Nanobody edits at the pyrroline-5-carboxylate reductase dimerisation domain

One leucine on a target helix meets three separate parts of this binder: CDR1, the framework and CDR3. The target is the dimerisation domain-containing protein of pyrroline-5-carboxylate reductase from Alphaproteobacteria, and the binder is a nanobody.

Target sequence: MSQHAQIVRAMPNTPAAVMRGITVYVPNGNVPKQQAGVCGELLSSVGESVSIDDEGLMDAVTAVSGSGPAYVFLVIEAMAKAGIMSGLPPELAMRLARATVSGSGELARLSEETADQLRINVTSPGGTTAAALNVLMSDDGIQPIFDEAIKAAAKRSKELAG
Starting nanobody: EVQLVESGGGLVQPGGSLRLSCAASGYSVSDYLNGWYRQAPGKGREFVAAITWLGFTNYADSVKGRFTISRDNSKNTVYLQMNSLRAEDTAVYYCAAADLSPDVLFYWGQGTQVTVSS

Modelled complex:
């Protein structure tokens, strides 16, 4: 007998392609429990899966993990472009940016330390990292930009759900 | 309409090999997450193997090193090569596919029986 299952609300993300995805799903009464469990097992085979009870969180989930890979790729682009402006050949700049983001992501995945502690660990007082972080962590830096970006993505996700 | 049709099951002695095929229609195997599950008598369904659209693979610990998932895009077919079969591999094997878009849809076939017995 053929079967076709449908998870109730689920937000996967594209790093599943390399076994590093995270999928958030909301079980409900419209999908049989056995079929929801099977779908969750397949999603867990390509990364993490997380069940949540509050469907109202799914738009924020979409903004963070659904759209988030694009933000990471944009960071790679920005680092490489800034490196070129500082004198690097374009191919080297991109190689450095890709390797740094990829390696830092793996470090964040494997480490028991929090992201802020990992950042602190690579920041010497008065060093080059501290100088760059003064810019990125300023009142006009990355946090307000992410606040507005996540808000915009979550709002759009809500609009698309109708 | 998406359809998945398994074939290649049968009776085999311990230590033997079988290759299962999953012929897909209604989608391209190169665009989906494809996998294999199995269900032994009286037990729940168990993940066996998955292959992503970029060709990365993952296996359950119980089959790692003995089973290989692969695909042939030109035949739109996913395979499970099962070597060094053991009695505990006896089960109905199902192929599965998922598009990883919001509100993920999963598909699976009717299953094919694999029996490992002397």
């Amino acid at each position: 007998m053929s079967q076709h299952a449908q998870i109730v609300r689920a937000m996967p993300n594209t790093p599943a392609a390399v076994m590093r995805g995270i999928t958030v799903y909301v079980p409900n009464g419209n999908v049989p429990k056995q079929q929801a469990g099977v779908c969750g097992e397949l999603l867990s085979s390509v990364g993490e899966s997380v069940s949540i009870d509050d469907e109202g969180l799914m738009d924020a989930v979409t903004a963070v993990s659904g759209s988030g890979p694009a933000y990471v790729f944009l960071v790679i682009e920005a680092m490489a472009k800034a490196g070129i402006m500082s004198g690097l050949p374009p191919e080297l700049a991109m190689r450095l940016a890709r390797a740094t983001v990829s390696g830092s992501g793996e470090l964040a995945r494997l480490s028991e330390e929090t992201a802020d502690q990992l950042r602190i660990n690579v920041t010497s007082p008065g060093g080059t990292t501290a100088a760059a972080l003064n810019v990125l962590m300023s009142d006009d830096g990355i946090q307000p930009i992410f606040d507005e970006a996540i808000k915009a993505a979550a709002k759009r996700s809500k609009e698309l759900a109708g | 309409e998406v359809q998945l049709v398994e074939s290649g099951g049968g009776l085999v002695q311990p230590g033997g090999s079988l290759r299962l095929s999953c012929a897909a229609s209604g989608y391209s195997v190169s665009d989906y997450l494809n996998g294999w599950y199995r269900q032994a008598p009286g037990k729940g369904r168990e993940f066996v193997a998955a292959i992503t659209w970029l060709g990365f693979t993952n296996y359950a610990d119980s089959v790692k090193g003995r089973f290989t998932i692969s695909r042939d895009n030109s035949k739109n077919t996913v395979y499970l090569q099962m070597n060094s079969l053991r009695a505990e591999d006896t089960a109905v094997y199902y192929c599965a596919a998922a598009d990883l878009s919001p509100d993920v849809l999963f598909y699976w076939g009717q299953g094919t029986q694999v029996t490992v017995s002397s």

That leucine is Leu42, and Leu33, Tyr37 and Phe106 of the nanobody all pack on it. Nearby, CDR2 lies over the target's Ala17, Val18 and Met19, while CDR3 meets Met11 and Pro12 and its Asp103 forms a salt bridge with the target's Arg9. Numbers run sequentially along each chain, not by an antibody scheme. Structures and effects alike are computed, not measured: each effect comes from comparing a structure prediction model's interface scores for two designs. Each mutant is compared with the reference, the best design so far.

1. What does A50I/F106R do? Ala50, in CDR2, lightly contacts the target's Met19, Leu42 and Ser45. Phe106, in CDR3, packs on Cys39, Leu42 and Leu43.
Result: The mutant is predicted to bind far more weakly, so the reference stays. The model cannot place it with confidence, which leaves no new contacts to read. Arg106 would bring a charge to a nonpolar patch, a likely problem, but the two edits cannot be separated.

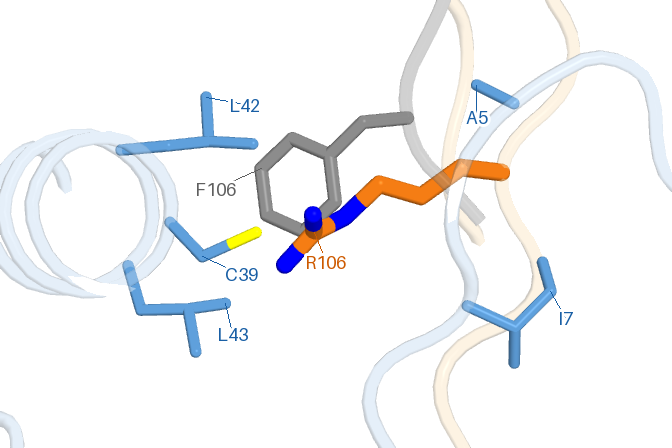
F106R, with the old side chain in gray, the new one in orange and target residues Ala5, Ile7, Cys39, Leu42 and Leu43 in blue. These views use one predicted model apiece and draw its polar contacts as dashes; a bond that most other predictions lack is treated as absent in the text.

2. Can Thr52 of CDR2 lose a methyl group, as in T52S? Its side chain hydrogen-bonds to the backbone of Ala17 and packs on Ala17, Met19 and Val46.
Result: The predicted effect is close to nil, and the edit is not carried forward. Ser52 keeps the hydrogen bond and the contact with Ala17 but loses Met19 and Val46. The retained hydroxyl probably matters more than the missing methyl.

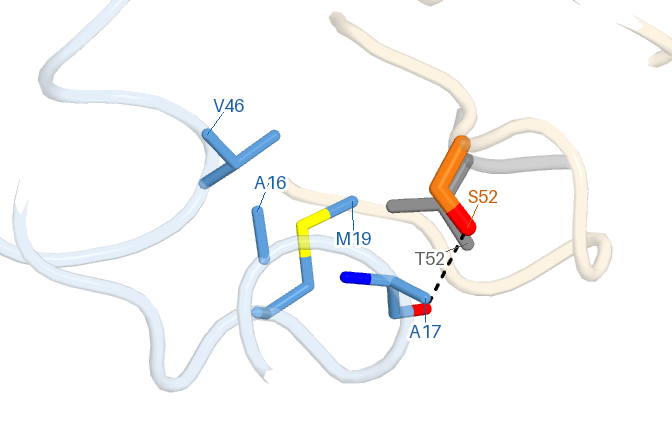
T52S beside target residues Ala16, Ala17, Met19 and Val46.

3. What follows from T57I? Thr57, also in CDR2, only grazes the target's Met19.
Result: Predicted binding is about the same, and the reference stays. Ile57 grazes Met19 just as lightly, so this side chain probably contributes little either way.

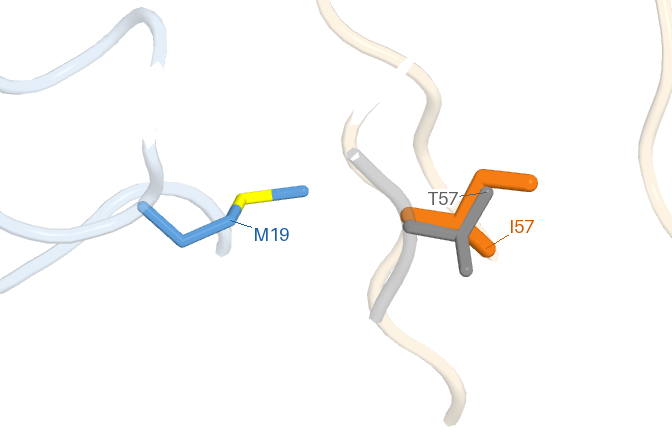
T57I beside target residue Met19.

4. How does A50V fare? Ala50 makes only light contact with Met19, Leu42 and Ser45.
Result: The mutant is predicted to bind more tightly and becomes the new reference. Val50 packs on Leu42 and Val46. The likely reason is that valine offers these nonpolar residues more nonpolar surface than alanine does.

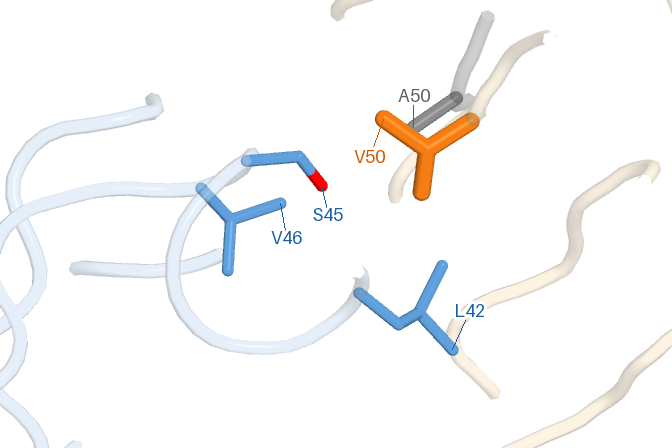
A50V beside target residues Leu42, Ser45 and Val46.

5. What does L33I/T52S do? In the reference, Leu33 of CDR1 packs on Val46, while Thr52 packs on Ala17 and hydrogen-bonds to its backbone.
Result: The pair is predicted to improve binding, and both edits are carried forward. Ile33 packs on Leu42 as well as Val46, and Ser52 keeps both of its contacts. Since T52S alone changes little in the earlier reference, L33I may supply much of the gain, though it is never tested alone.

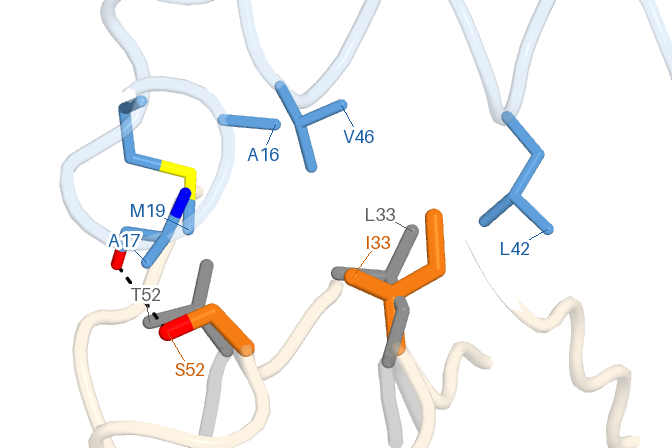
T52S and L33I beside target residues Ala16, Ala17, Met19, Leu42 and Val46.

6. What happens with V50M/D103E? Val50 packs on Met19, Ser45 and Val46. Asp103, in CDR3, shares a backbone-to-backbone hydrogen bond with Ala10.
Result: The mutant is expected to hurt binding badly, and the reference stays. With no reliable placement from the model, the contacts cannot explain the drop or show which edit causes it.

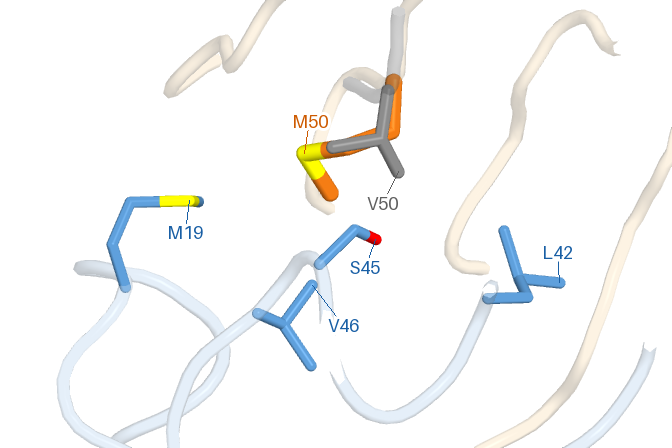
V50M beside target residues Met19, Leu42, Ser45 and Val46.

7. What if two aromatic residues change together, as in F56Y/F106V? Phe56, in CDR2, packs on Ala17, Val18 and Met19. Phe106 packs on Cys39 and Leu42, and its backbone hydrogen-bonds with that of Gln6.
Result: No real change is predicted, and neither edit is kept. Tyr56 packs only on Val18, while Val106 keeps Leu42 and the backbone bond but loses Cys39. Elsewhere, Gln110 gains a hydrogen bond to the target's Ser2, which may offset part of the loss.

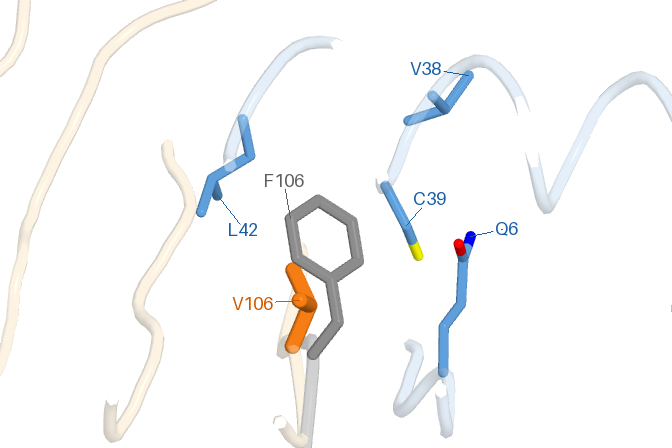
F106V beside target residues Gln6, Val38, Cys39 and Leu42.

8. Does CDR3 need its proline, or will P102A do? Pro102 packs on the target's Met11.
Result: The mutant is predicted to bind more weakly, and the reference stays. Ala102 merely brushes Ala10 and Met11, and the backbone bond between Asp103 and Ala10 disappears. Alanine's smaller nonpolar surface is a likely cause.

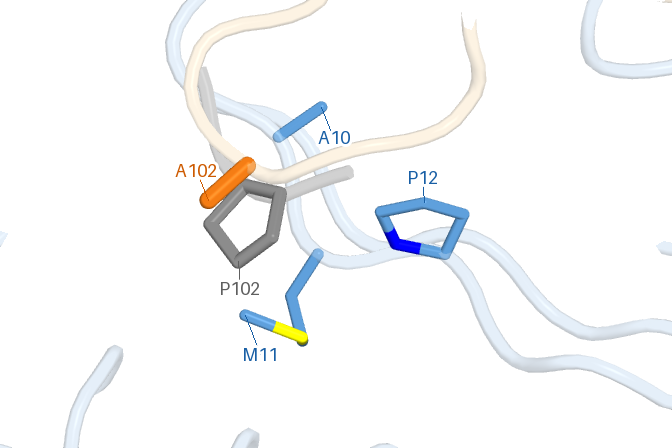
P102A beside target residues Ala10, Met11 and Pro12.

9. What does L100M/L105R do in CDR3? Leu100 packs on Pro12, and Leu105 packs on Ile7.
Result: The predicted effect is positive, and both edits enter the reference. Met100 packs on Pro12 and Leu43, and Arg105 on Ala5 and Ile7. Longer side chains probably allow the extra contacts, but the two contributions cannot be told apart.

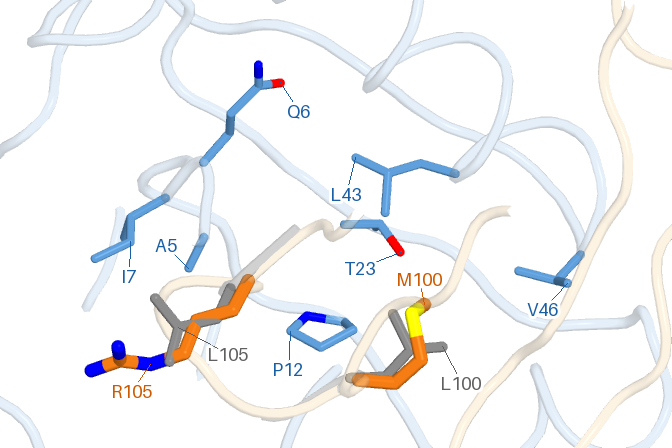
L100M and L105R beside target residues Ala5, Gln6, Ile7, Pro12, Thr23, Leu43 and Val46.

10. How does D103S/V104T compare? Asp103 shares its backbone hydrogen bond with Ala10. Val104 has one with Val8 and packs on Ala10 and Pro12.
Result: Binding is predicted to be much weaker, and the reference stays. Ser103 loses its backbone bond, while Thr104 keeps its own but no longer packs on Ala10 or Pro12. A more polar side chain at 104 probably suits these nonpolar neighbors less well, though the edits are not separated.

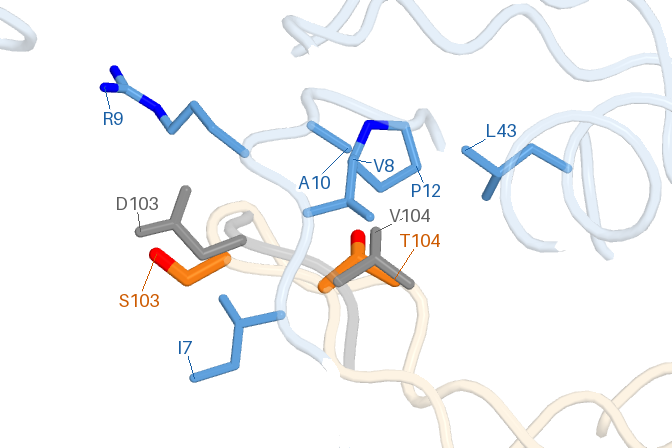
V104T and D103S beside target residues Ile7, Val8, Arg9, Ala10, Pro12 and Leu43.

11. What does S52L/L54E do? Both residues lie in CDR2 and pack on Ala17, and Ser52 also hydrogen-bonds to that residue's backbone.
Result: A large loss of binding is predicted, and the reference stays. The model offers no trustworthy pose. Leu52 has no hydroxyl to make the old hydrogen bond, and Glu54 brings a charge, so either edit could be at fault.

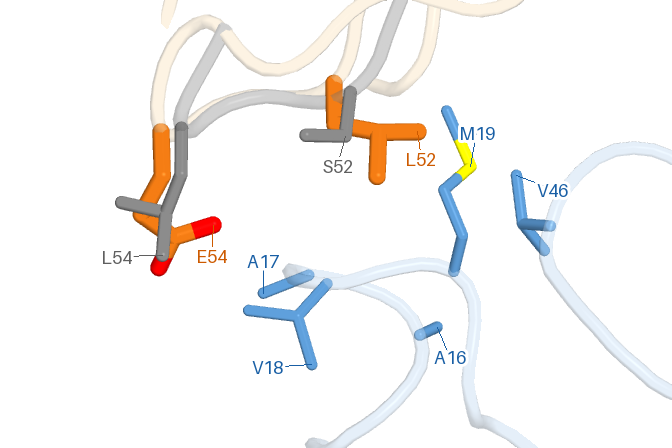
S52L and L54E beside target residues Ala16, Ala17, Val18, Met19 and Val46.

12. And L54R/F106L? Leu54 packs on Ala17. Phe106 packs on Val8, Cys39, Leu42 and Leu43 and keeps its backbone bond with Gln6.
Result: The pair is predicted to impair binding, and the reference stays. Arg54 still packs on Ala17, whereas Leu106 loses Val8 and Leu43. The missing aromatic ring may be part of the reason, but Arg54 could also contribute.

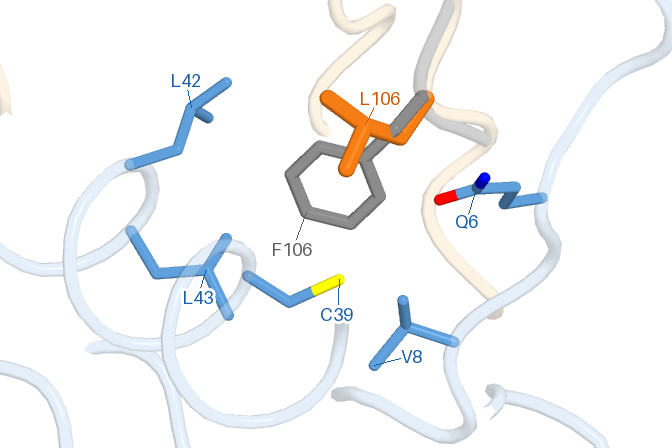
F106L beside target residues Gln6, Val8, Cys39, Leu42 and Leu43.

13. What does a hydroxyl add in F106Y? Phe106 has the same contacts as in the previous question.
Result: Predicted binding barely moves, and the reference stays. Tyr106 gains a side-chain hydrogen bond to Gln6 and keeps Val8, Cys39 and Leu42, but loses Leu43. The retained ring and new polar contact probably balance that loss.

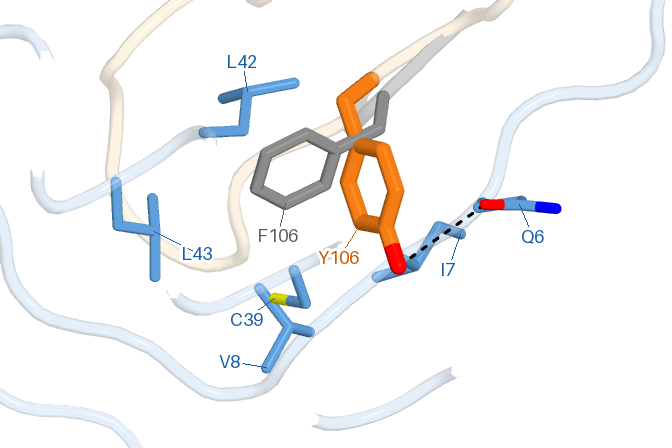
F106Y beside target residues Gln6, Ile7, Val8, Cys39, Leu42 and Leu43.

14. What if CDR2 gives up both aromatic side chains, as in W53L/F56G? Trp53 packs on Thr14, Ala16 and Ala17, and Phe56 on Ala17, Val18 and Met19.
Result: The mutant is predicted to bind far more weakly, and the reference stays. Leu53 keeps only Ala17, and Gly56 just skims Met19. Losing so much nonpolar surface is the likely reason, with the two shares unknown.

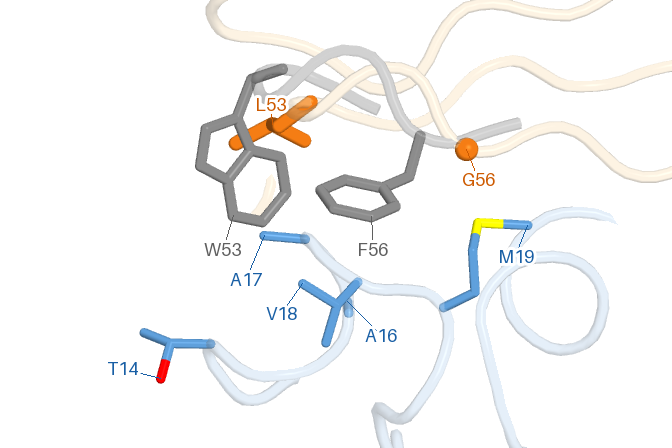
W53L and F56G beside target residues Thr14, Ala16, Ala17, Val18 and Met19.

15. What does V50I/A98K do? Val50 packs on Met19, Ser45 and Val46, and Ala98, in CDR3, packs on Leu42.
Result: The predicted effect is strongly negative, and the reference stays. Ile50 keeps all three contacts, and Lys98 even gains hydrogen bonds to Ser45 and the backbone of Leu42. The contacts therefore do not explain the drop; a charge placed beside nonpolar Leu42 is one possible cost.

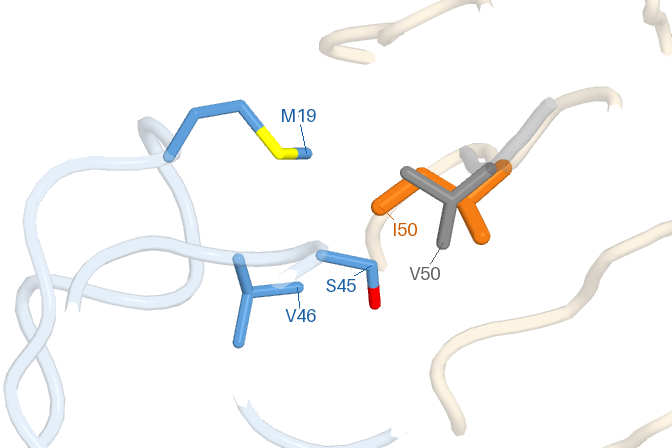
V50I beside target residues Met19, Ser45 and Val46.

16. How does F56V/D103I behave? Phe56 packs on Ala17, Val18 and Met19, and Asp103 shares its backbone bond with Ala10.
Result: Binding is predicted to weaken, and the reference stays. Val56 loses Ala17, and Ile103 loses the backbone bond. Valine's smaller surface may matter, but the edits are not separated.

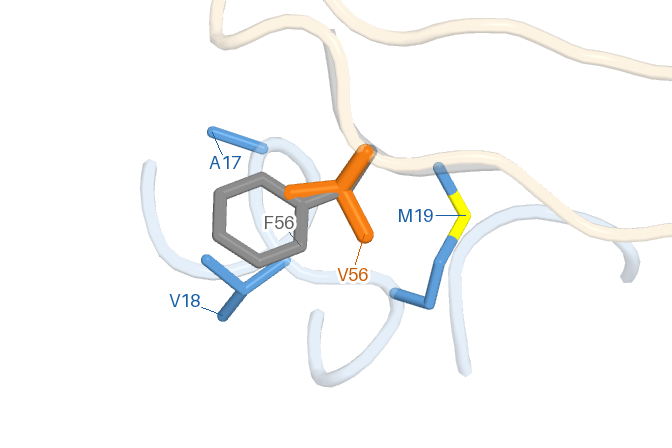
F56V beside target residues Ala17, Val18 and Met19.

17. Can position 50 take an aromatic ring, as in V50Y? Val50 packs on Met19, Ser45 and Val46.
Result: The edit is expected to hurt binding severely, and the reference stays. Tyr50 touches the same three residues, so its own contacts do not explain the result. Met100 loses Leu43 and Arg105 loses Ala5, perhaps because the bulkier side chain disturbs its surroundings.

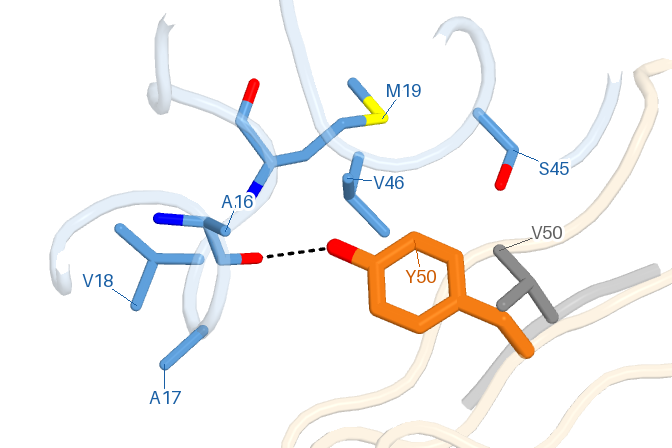
V50Y beside target residues Ala16, Ala17, Val18, Met19, Ser45 and Val46.

The best design overall is the reference that emerges from L100M/L105R. It carries L33I, A50V, T52S, L100M and L105R, and is predicted to bind far more tightly than the starting nanobody.

Final nanobody: EVQLVESGGGLVQPGGSLRLSCAASGYSVSDYINGWYRQAPGKGREFVAVISWLGFTNYADSVKGRFTISRDNSKNTVYLQMNSLRAEDTAVYYCAAADMSPDVRFYWGQGTQVTVSS

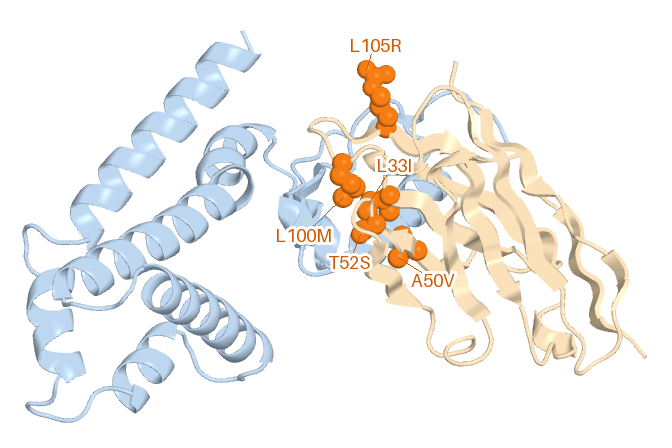
The whole final complex, with the target in pale blue, the binder in pale orange and the side chains that differ from the start as orange spheres.

What does this target want from a binder? The predictions favor nonpolar side chains fitted to its helices, with a few well-placed hydrogen bonds. At position 50, valine is the best choice tried: alanine is weaker and tyrosine far worse, while isoleucine and methionine fail only alongside other edits. At 52, a small hydroxyl side chain suits the backbone of Ala17. Trp53 and Phe56 cover Ala17 and its neighbors, and losing both is predicted to be costly. Position 106 favors an aromatic ring, with phenylalanine and tyrosine about equal; valine is tolerated together with F56Y.

In the rest of CDR3, Pro102 is worth keeping against Met11, and Met100 and Arg105 are favored as a pair. Every mutant that changes Asp103 is predicted to do worse, but always with a second edit, so its own importance stays uncertain. The same doubt covers the charged side chains tried at 54, 98 and 106, though caution is sensible where the target is nonpolar. Arg105 shows that a charged residue can belong to a favorable pair. Finally, contacts alone are an incomplete guide, since Tyr50 keeps those of Val50 and is still predicted to bind far more weakly.